Building a nanobody interface on the helical face of an ESAT-6-like protein

The target is an ESAT-6-like protein from Eubacteriales, and the chain used here may be one domain of a longer protein. Proteins of this family are small and largely helical, and many are exported by specialized bacterial secretion systems.

Target sequence: MAQGKIIVETAQLDAASAKVGELAGTYKGEYEKLYKLVEELQASWAGADNTAYTTQIEGFRDDFEKMYTLMTDYSDFLKTTAKRYRDTQDERKTAAAKLRTNA

The site lies almost entirely on helices, with A46 in a loop. Much of it is charged: E32, E39, E58, D62 and E65 are acidic, while K28, K36 and R61 are basic. Among these charges sits a less polar patch that includes Y35, V38 and I57, bordered by Q42 and T54. A binder therefore has to answer charge with charge and also fill a greasy surface.

The binder is a nanobody, a single antibody domain that reaches its target mainly through three loops, CDR1, CDR2 and CDR3. Residues are numbered sequentially along each chain.

Starting binder sequence: QVQLVESGGGSVQAGGSLRLSCAASGSTSSIRYLGWFRQAPGKEREGVAALYTKGGTTYYADSVKGRFTVSLDNAKNTVYLQMNSLKPEDTALYYCAAKVKKAIGALRPEPYDYWGQGTQVTVSA

Structure prediction before any mutation:
Amino acid sequence: MAQGKIIVETAQLDAASAKVGELAGTYKGEYEKLYKLVEELQASWAGADNTAYTTQIEGFRDDFEKMYTLMTDYSDFLKTTAKRYRDTQDERKTAAAKLRTNA
Amino acid sequence: QVQLVESGGGSVQAGGSLRLSCAASGSTSSIRYLGWFRQAPGKEREGVAALYTKGGTTYYADSVKGRFTVSLDNAKNTVYLQMNSLKPEDTALYYCAAKVKKAIGALRPEPYDYWGQGTQVTVSA
């Protein structure tokens, strides 16, 4: 019986998880700065009707937050997947060691 | 429907501290912003501090930055305003407000949908 060997580089999954998490944090920080700037600009905006503008801008905040959530969910998925593969590999090593002690 | 009940107002000497509380009830999951506003006699109602509920971002009027802190206890649906280094010019009726609509203006009163009755803060020289 020819058996293929599946090699999963859990370290690459952990690294990708950390990188995506870092980028998510940076992304969140930038759009939060954007919304602080919008408040400052709105405070100095005299005499203009900006109701549609303010509704659209607040709506975009929801979109930024959805993307942030997707990024953090993906980061968590990568981390959990790496752990699952690592645990499976450890179980196989333990089973192999037990067979040797019976020899 | 959102109901807001303020507490914690009172009299204090300049340099003192007070902590205001605002308990929210009803359809609280729809609240996007919780804000503190104040109105002194003969003046327009002005924004003091606000908090965006979906991420905790806070907004402060320039006149209170570094002295006031807004915070939210999600388990109690209660927003707080910690007021330190109080000055006589902080004397006002303080209102809690909730914004459920999608509109920019965290420190502007016009977009806010629900208001408390207010709690008086008096700071003597």

In the starting model, the binder's R32 in CDR1 forms salt bridges with the target's E58 and D62, and K54 in CDR2 and K102 in CDR3 also pair with D62. I104 in CDR3 sits in the less polar patch, against Y35, V38 and I57. Every structure and every ranking here comes from computation; nothing has been tested at the bench, so whether any of these designs binds is unknown.

Each trial changes one or two binder residues in the best design so far, and the result is compared with that design.

The first trial makes two replacements in the starting design, Y33F in CDR1 and G55D in CDR2. Y33 hydrogen-bonds to the target's E58 and R61 and lies against E58; G55 only grazes K28. Predicted binding is weaker, and the starting design stays the best so far. Neither new residue is placed reliably by the model. Aspartate may be unwelcome because it adds negative charge to an already acid-rich surface, but the two changes came together and their effects cannot be separated.

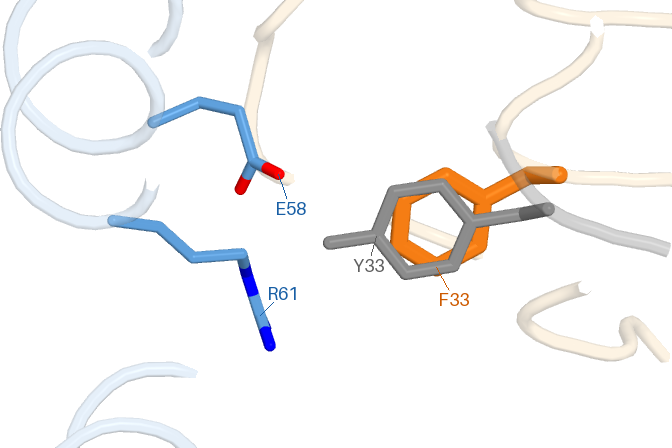
Close-up of Y33F, with the old side chain in gray, the new one in orange and the target's E58 and R61 in blue. Each close-up shows one of several predicted models, with close polar atoms joined by dashes; the text counts only contacts that most of the models share.

The second trial returns to Y33, now with the single replacement Y33G. The tyrosine's contacts with E58 and R61 are the ones at stake. The variant ranks about level with the best design so far, which is kept. Glycine has no side chain and makes no steady contact with the target, while the backbone of the binder's G55 gains a hydrogen bond to K28. That gain may offset part of the loss; in this version of the design, at least, the tyrosine's contacts do not look decisive.

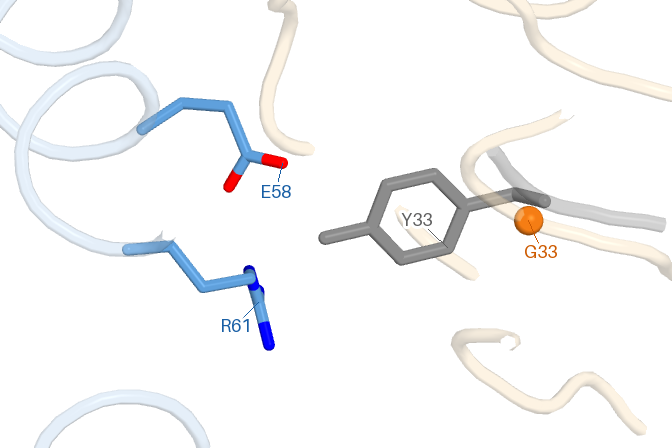
Close-up of Y33G, with the target's E58 and R61.

The third trial pairs Y59Q in CDR2 with L107F in CDR3. Y59 lies against the target's K36 and E39 and hydrogen-bonds to R61, whereas L107 makes only slight contact with E39. Together the replacements are expected to hurt binding, and the starting design is kept. The model gives no dependable position for either new side chain. Glutamine lacks an aromatic ring and phenylalanine is bulkier than leucine, so either could contribute, but the pair does not show which.

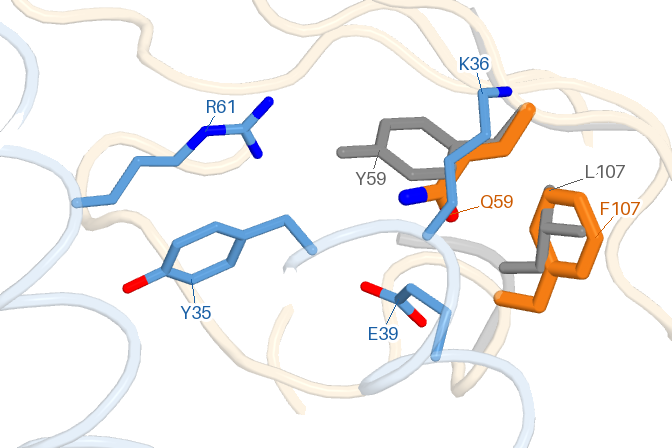
Close-up of Y59Q and L107F, laid onto the earlier design's pose, with the target's Y35, K36, E39 and R61.

The fourth trial makes one replacement in CDR3, A103Y. The small alanine has only light contact with the target's T54 and E58. The variant ranks lower, so the best design so far does not change. The tyrosine has no trustworthy placement in the model. A likely reason is size: a large ring may be hard to fit where a very small side chain sat.

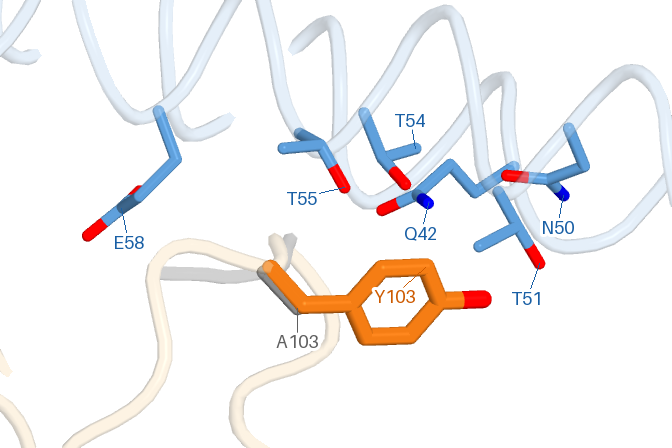
Close-up of A103Y, with the target's Q42, N50, T51, T54, T55 and E58.

The fifth trial takes Y59 alone and makes it valine, Y59V. As before, the tyrosine covers K36 and E39 and hydrogen-bonds to R61. Predicted binding is essentially unchanged, and the starting design remains the reference. V59 rests against E39 and E40 instead. The binder's K54 loses its salt bridge with D62, but Y33 gains a hydrogen bond to E39, A106 now lies against E39, and L107 meets A43. These gains and losses may roughly cancel.

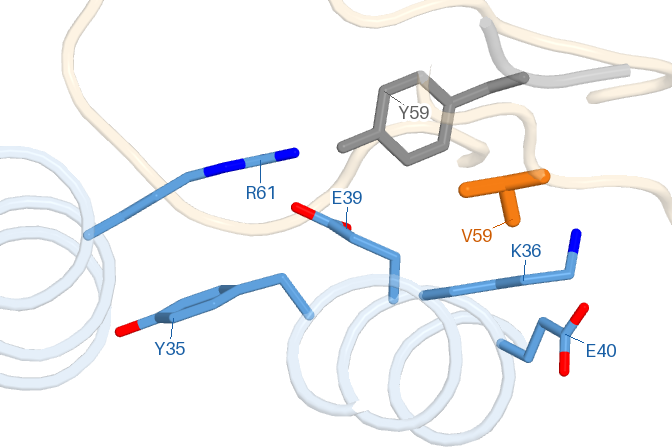
Close-up of Y59V, with the target's Y35, K36, E39, E40 and R61.

The sixth trial is Y52F in CDR2. Y52 lies against the target's R61 and E65 and hydrogen-bonds to E65. The replacement is predicted to improve binding, and the design carrying F52 becomes the best so far. The ring keeps its place against R61 and E65 without the hydrogen bond, and the side chain of the binder's R32 gains one to the backbone of E58. Perhaps the aromatic surface matters more here than the hydroxyl, which phenylalanine lacks.

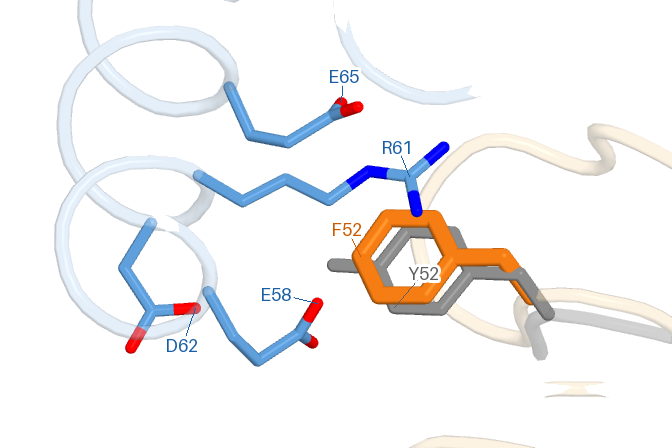
Close-up of Y52F, with the target's E58, R61, D62 and E65.

The seventh trial builds on F52 with two CDR3 replacements, A103D and A106Y. A103 touches E58 only lightly, and the backbone of A106 hydrogen-bonds to E39. The pair ranks higher and is carried forward as the best design so far. D103 now contacts T54 and hydrogen-bonds to it. Y106 keeps the backbone bond to E39, lies against E39 and E58, and hydrogen-bonds to E58. Nearby, the backbone of L107 gains a bond to E39 and R108 reaches Q42, while R32 loses its bond to the backbone of E58 and G105 its backbone bond to E39. The added polar and aromatic contacts probably help, though this trial alone cannot divide the credit.

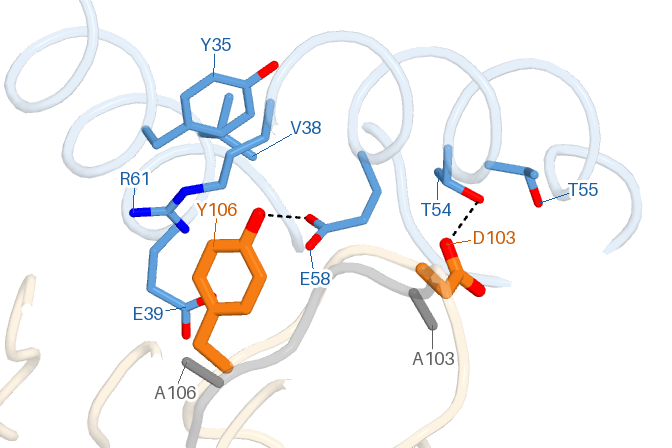
Close-up of A106Y and A103D, with the target's Y35, V38, E39, T54, T55, E58 and R61.

The eighth trial changes only the new tyrosine, Y106V. At stake are its contact with E39 and E58, its hydrogen bond to E58 and its backbone bond to E39. Predicted binding is much weaker, and Y106 stays in the best design so far. The model does not settle on a position for V106. Valine offers neither an aromatic ring nor a hydroxyl, which probably explains much of the drop. As a single replacement, this points to Y106 itself as important in the present design.

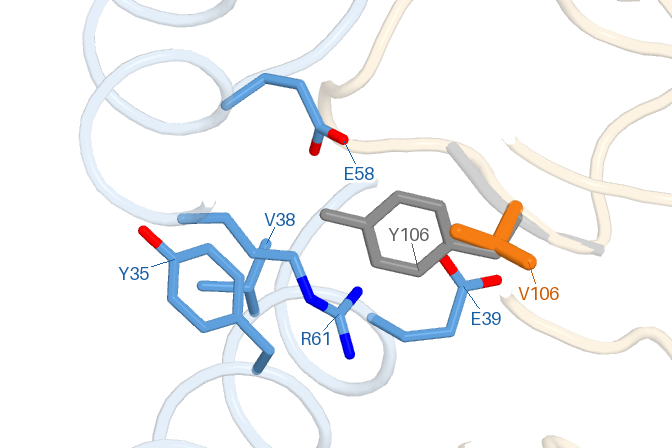
Close-up of Y106V, laid onto the earlier design's pose, with the target's Y35, V38, E39, E58 and R61.

The ninth trial combines T57A in CDR2 with P111Q in CDR3. T57 hydrogen-bonds to the target's E32 and R61 and lies against K36; P111 has no steady contact with the target. The combination is expected to help, and it becomes the best design so far. A57 merely skims E32 and R61, and Q111 still makes no steady contact. The side chain of D103 does gain a hydrogen bond to the backbone of the target's T55. That may contribute, but the contacts do not fully explain a gain that comes with the loss of T57's bonds, and the two changes remain unseparated.

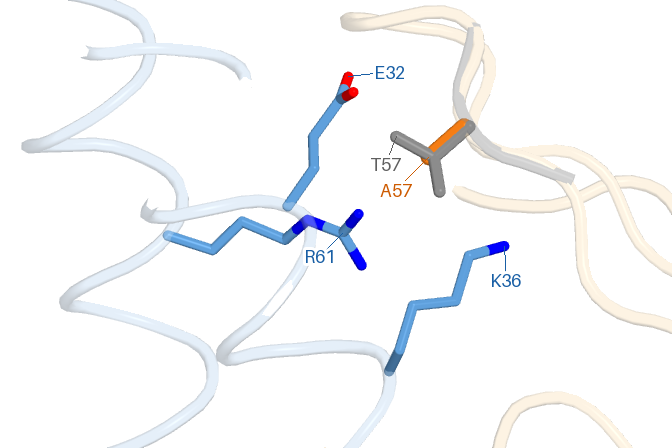
Close-up of T57A, with the target's E32, K36 and R61.

The tenth trial makes two CDR3 replacements, I104T and Y106F. I104 fills the patch formed by V38, Q42, T54 and I57, while Y106 holds E39 and E58 as described above. This variant ranks far lower, and the previous design is kept. Neither new residue has a reliable position. Threonine is more polar than isoleucine and so a poorer match for a greasy patch, and phenylalanine cannot make a side-chain hydrogen bond to E58. Either loss could matter, and the trial does not weigh them.

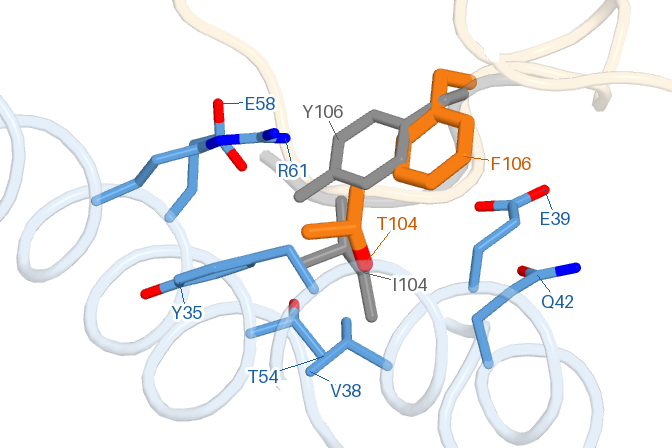
Close-up of I104T and Y106F, laid onto the earlier design's pose, with the target's Y35, V38, E39, Q42, T54, E58 and R61.

The eleventh trial is T58V in CDR2. The only target contact listed for T58 is a hydrogen bond from its backbone to K36. The replacement is predicted to impair binding severely, and T58 is retained. V58 is not placed with confidence. Valine is close to threonine in size but lacks the hydroxyl, so polarity may matter here. Still, the old contact came from the backbone, which valine also has, and the contacts leave the size of the drop unexplained.

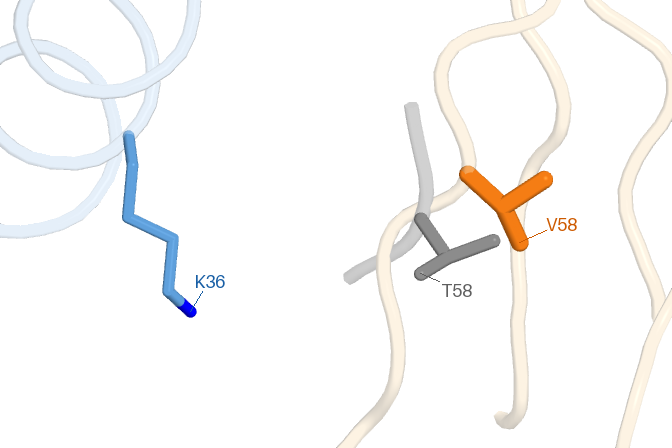
Close-up of T58V, with the target's K36.

The twelfth trial joins A57S in CDR2 with I104L in CDR3. A57 only skims E32 and R61; I104 lies against V38, Q42, T54 and I57. Predicted binding falls a long way, and the best design so far stands. S57 does hydrogen-bond to E32 and R61, and L104 still meets V38, Q42 and T54, but no longer I57. The backbone of G105 gains a bond to E39, while Y59 loses its contact with E39 and L107 its backbone bond there. Leucine's different shape may fill the patch less well, though the serine could also be at fault. Extra hydrogen bonds at position 57 do not rescue the design.

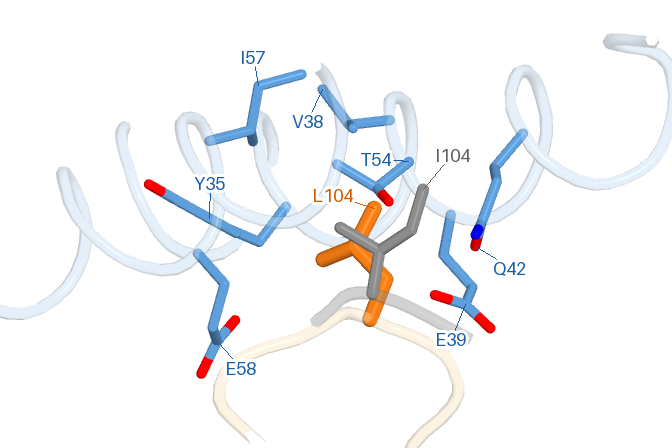
Close-up of I104L, with the target's Y35, V38, E39, Q42, T54, I57 and E58.

The thirteenth trial puts two replacements in CDR2, G55A and Y59H. The backbone of G55 hydrogen-bonds to K28, and Y59 covers K36 and E39 and bonds to R61. The pair is expected to hurt binding badly, so both original residues stay. The model is unsure where either new residue goes. Histidine's ring is smaller than tyrosine's and may cover less of the target, but the alanine could be equally responsible.

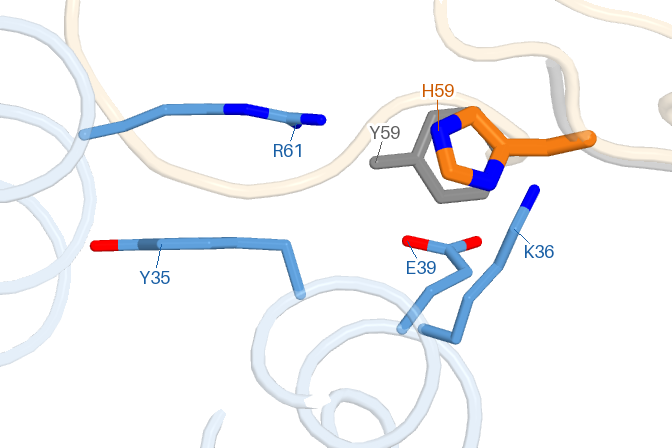
Close-up of Y59H, laid onto the earlier design's pose, with the target's Y35, K36, E39 and R61.

The fourteenth trial combines G55T in CDR2 with D103N in CDR3. G55 offers its backbone bond to K28, and D103 bonds to T54 and to the backbone of the target's T55. The variant ranks lower, and the best design so far is unchanged. The binder's new T55 lies against K28 and hydrogen-bonds to E32. N103 keeps its contact with T54 but loses both hydrogen bonds, even as the backbones of I104 and G105 gain some. Asparagine lacks aspartate's negative charge, which may weaken its hold, yet the change at 55 clouds the comparison.

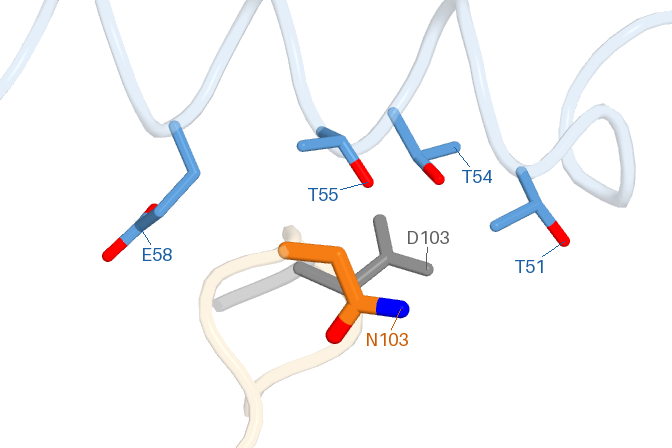
Close-up of D103N, with the target's T51, T54, T55 and E58.

The fifteenth trial makes two replacements to alanine, R32A in CDR1 and L107A in CDR3. R32 lies against E58 and forms salt bridges with E58 and D62; the backbone of L107 hydrogen-bonds to E39. Predicted binding is far weaker, and neither alanine is kept. Neither one has a settled place in the model. Removing a positive charge that faces two acids is a plausible cause, though L107A may add to the damage.

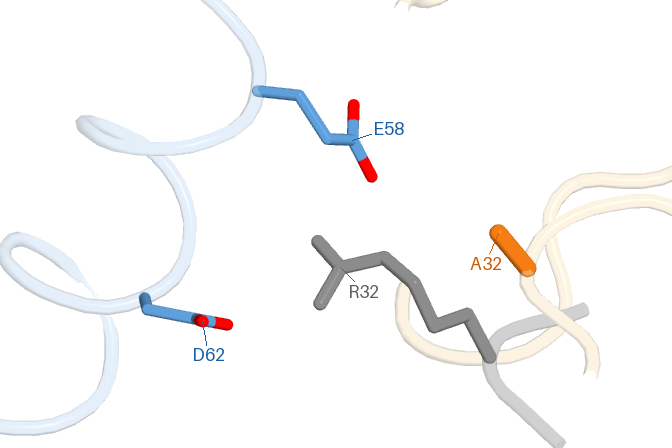
Close-up of R32A, with the target's E58 and D62.

The sixteenth trial is Y33M in CDR1. Y33 again hydrogen-bonds to E58 and R61 and rests against E58. The variant ranks far below the best design so far, which keeps its tyrosine. M33 makes no steady contact with the target. The backbone of G105 gains bonds to E39 and Q42, but F52 loses its contact with E65 and Y59 its contact with E39. Methionine's greasy side chain may suit this charged surface poorly. Lost tyrosine contacts alone are not a full answer, since Y33G also lost them and held level in the starting design.

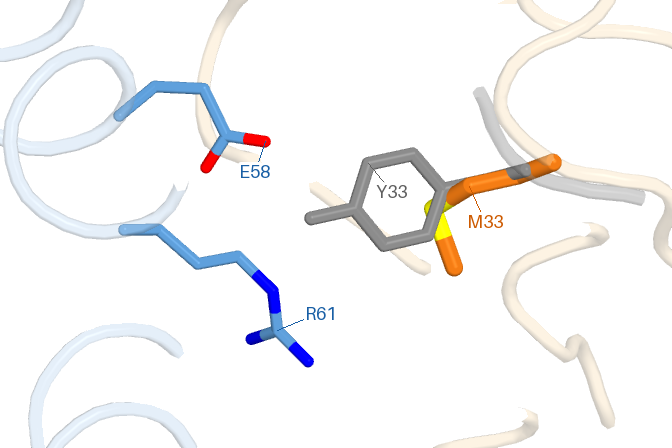
Close-up of Y33M, with the target's E58 and R61.

The best design overall is the one reached with T57A and P111Q, which also carries Y52F, A103D and A106Y. It ranks far above the starting design, and its modelled interface earns moderate confidence.

Final binder sequence: QVQLVESGGGSVQAGGSLRLSCAASGSTSSIRYLGWFRQAPGKEREGVAALFTKGGATYYADSVKGRFTVSLDNAKNTVYLQMNSLKPEDTALYYCAAKVKKDIGYLRPEQYDYWGQGTQVTVSA

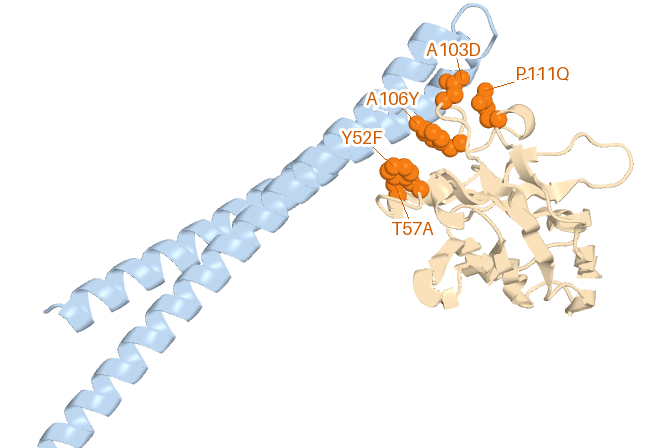
The whole final complex, with the target in pale blue, the binder in pale orange and the side chains that differ from the start shown as orange spheres.

What does this target want from a binder? The predictions favor positive charge facing its acids: R32 toward E58 and D62, with K54 and K102 also toward D62. The lysines were never varied, and R32 was tested only alongside L107A. In CDR3, position 106 calls for a tyrosine against E39 and E58, the clearest lesson here, because valine alone costs so much. Position 104 appears to want isoleucine in the patch of V38, Q42, T54 and I57; threonine and leucine both rank far lower, each with a partner change. At 103, aspartate suits T54 and T55, while a bulky tyrosine does not.

In CDR2, the predictions favor phenylalanine at 52, against R61 and E65, and threonine at 58, for reasons the contacts leave open. Glycine at 55 is the cautious choice, since aspartate, alanine and threonine all appear in lower-ranked pairs. A small alanine at 57 is acceptable even without strong contacts of its own. Tyrosine is the safer choice at 33 and 59, although glycine at 33 and valine at 59 each held level in the starting design.

What to avoid, then, is losing positive charge opposite the acids, putting polar groups into the greasy patch, and crowding position 103. It is also unwise to count hydrogen bonds as if each were a gain: Y52F and the T57A pair both lose some and still rank higher.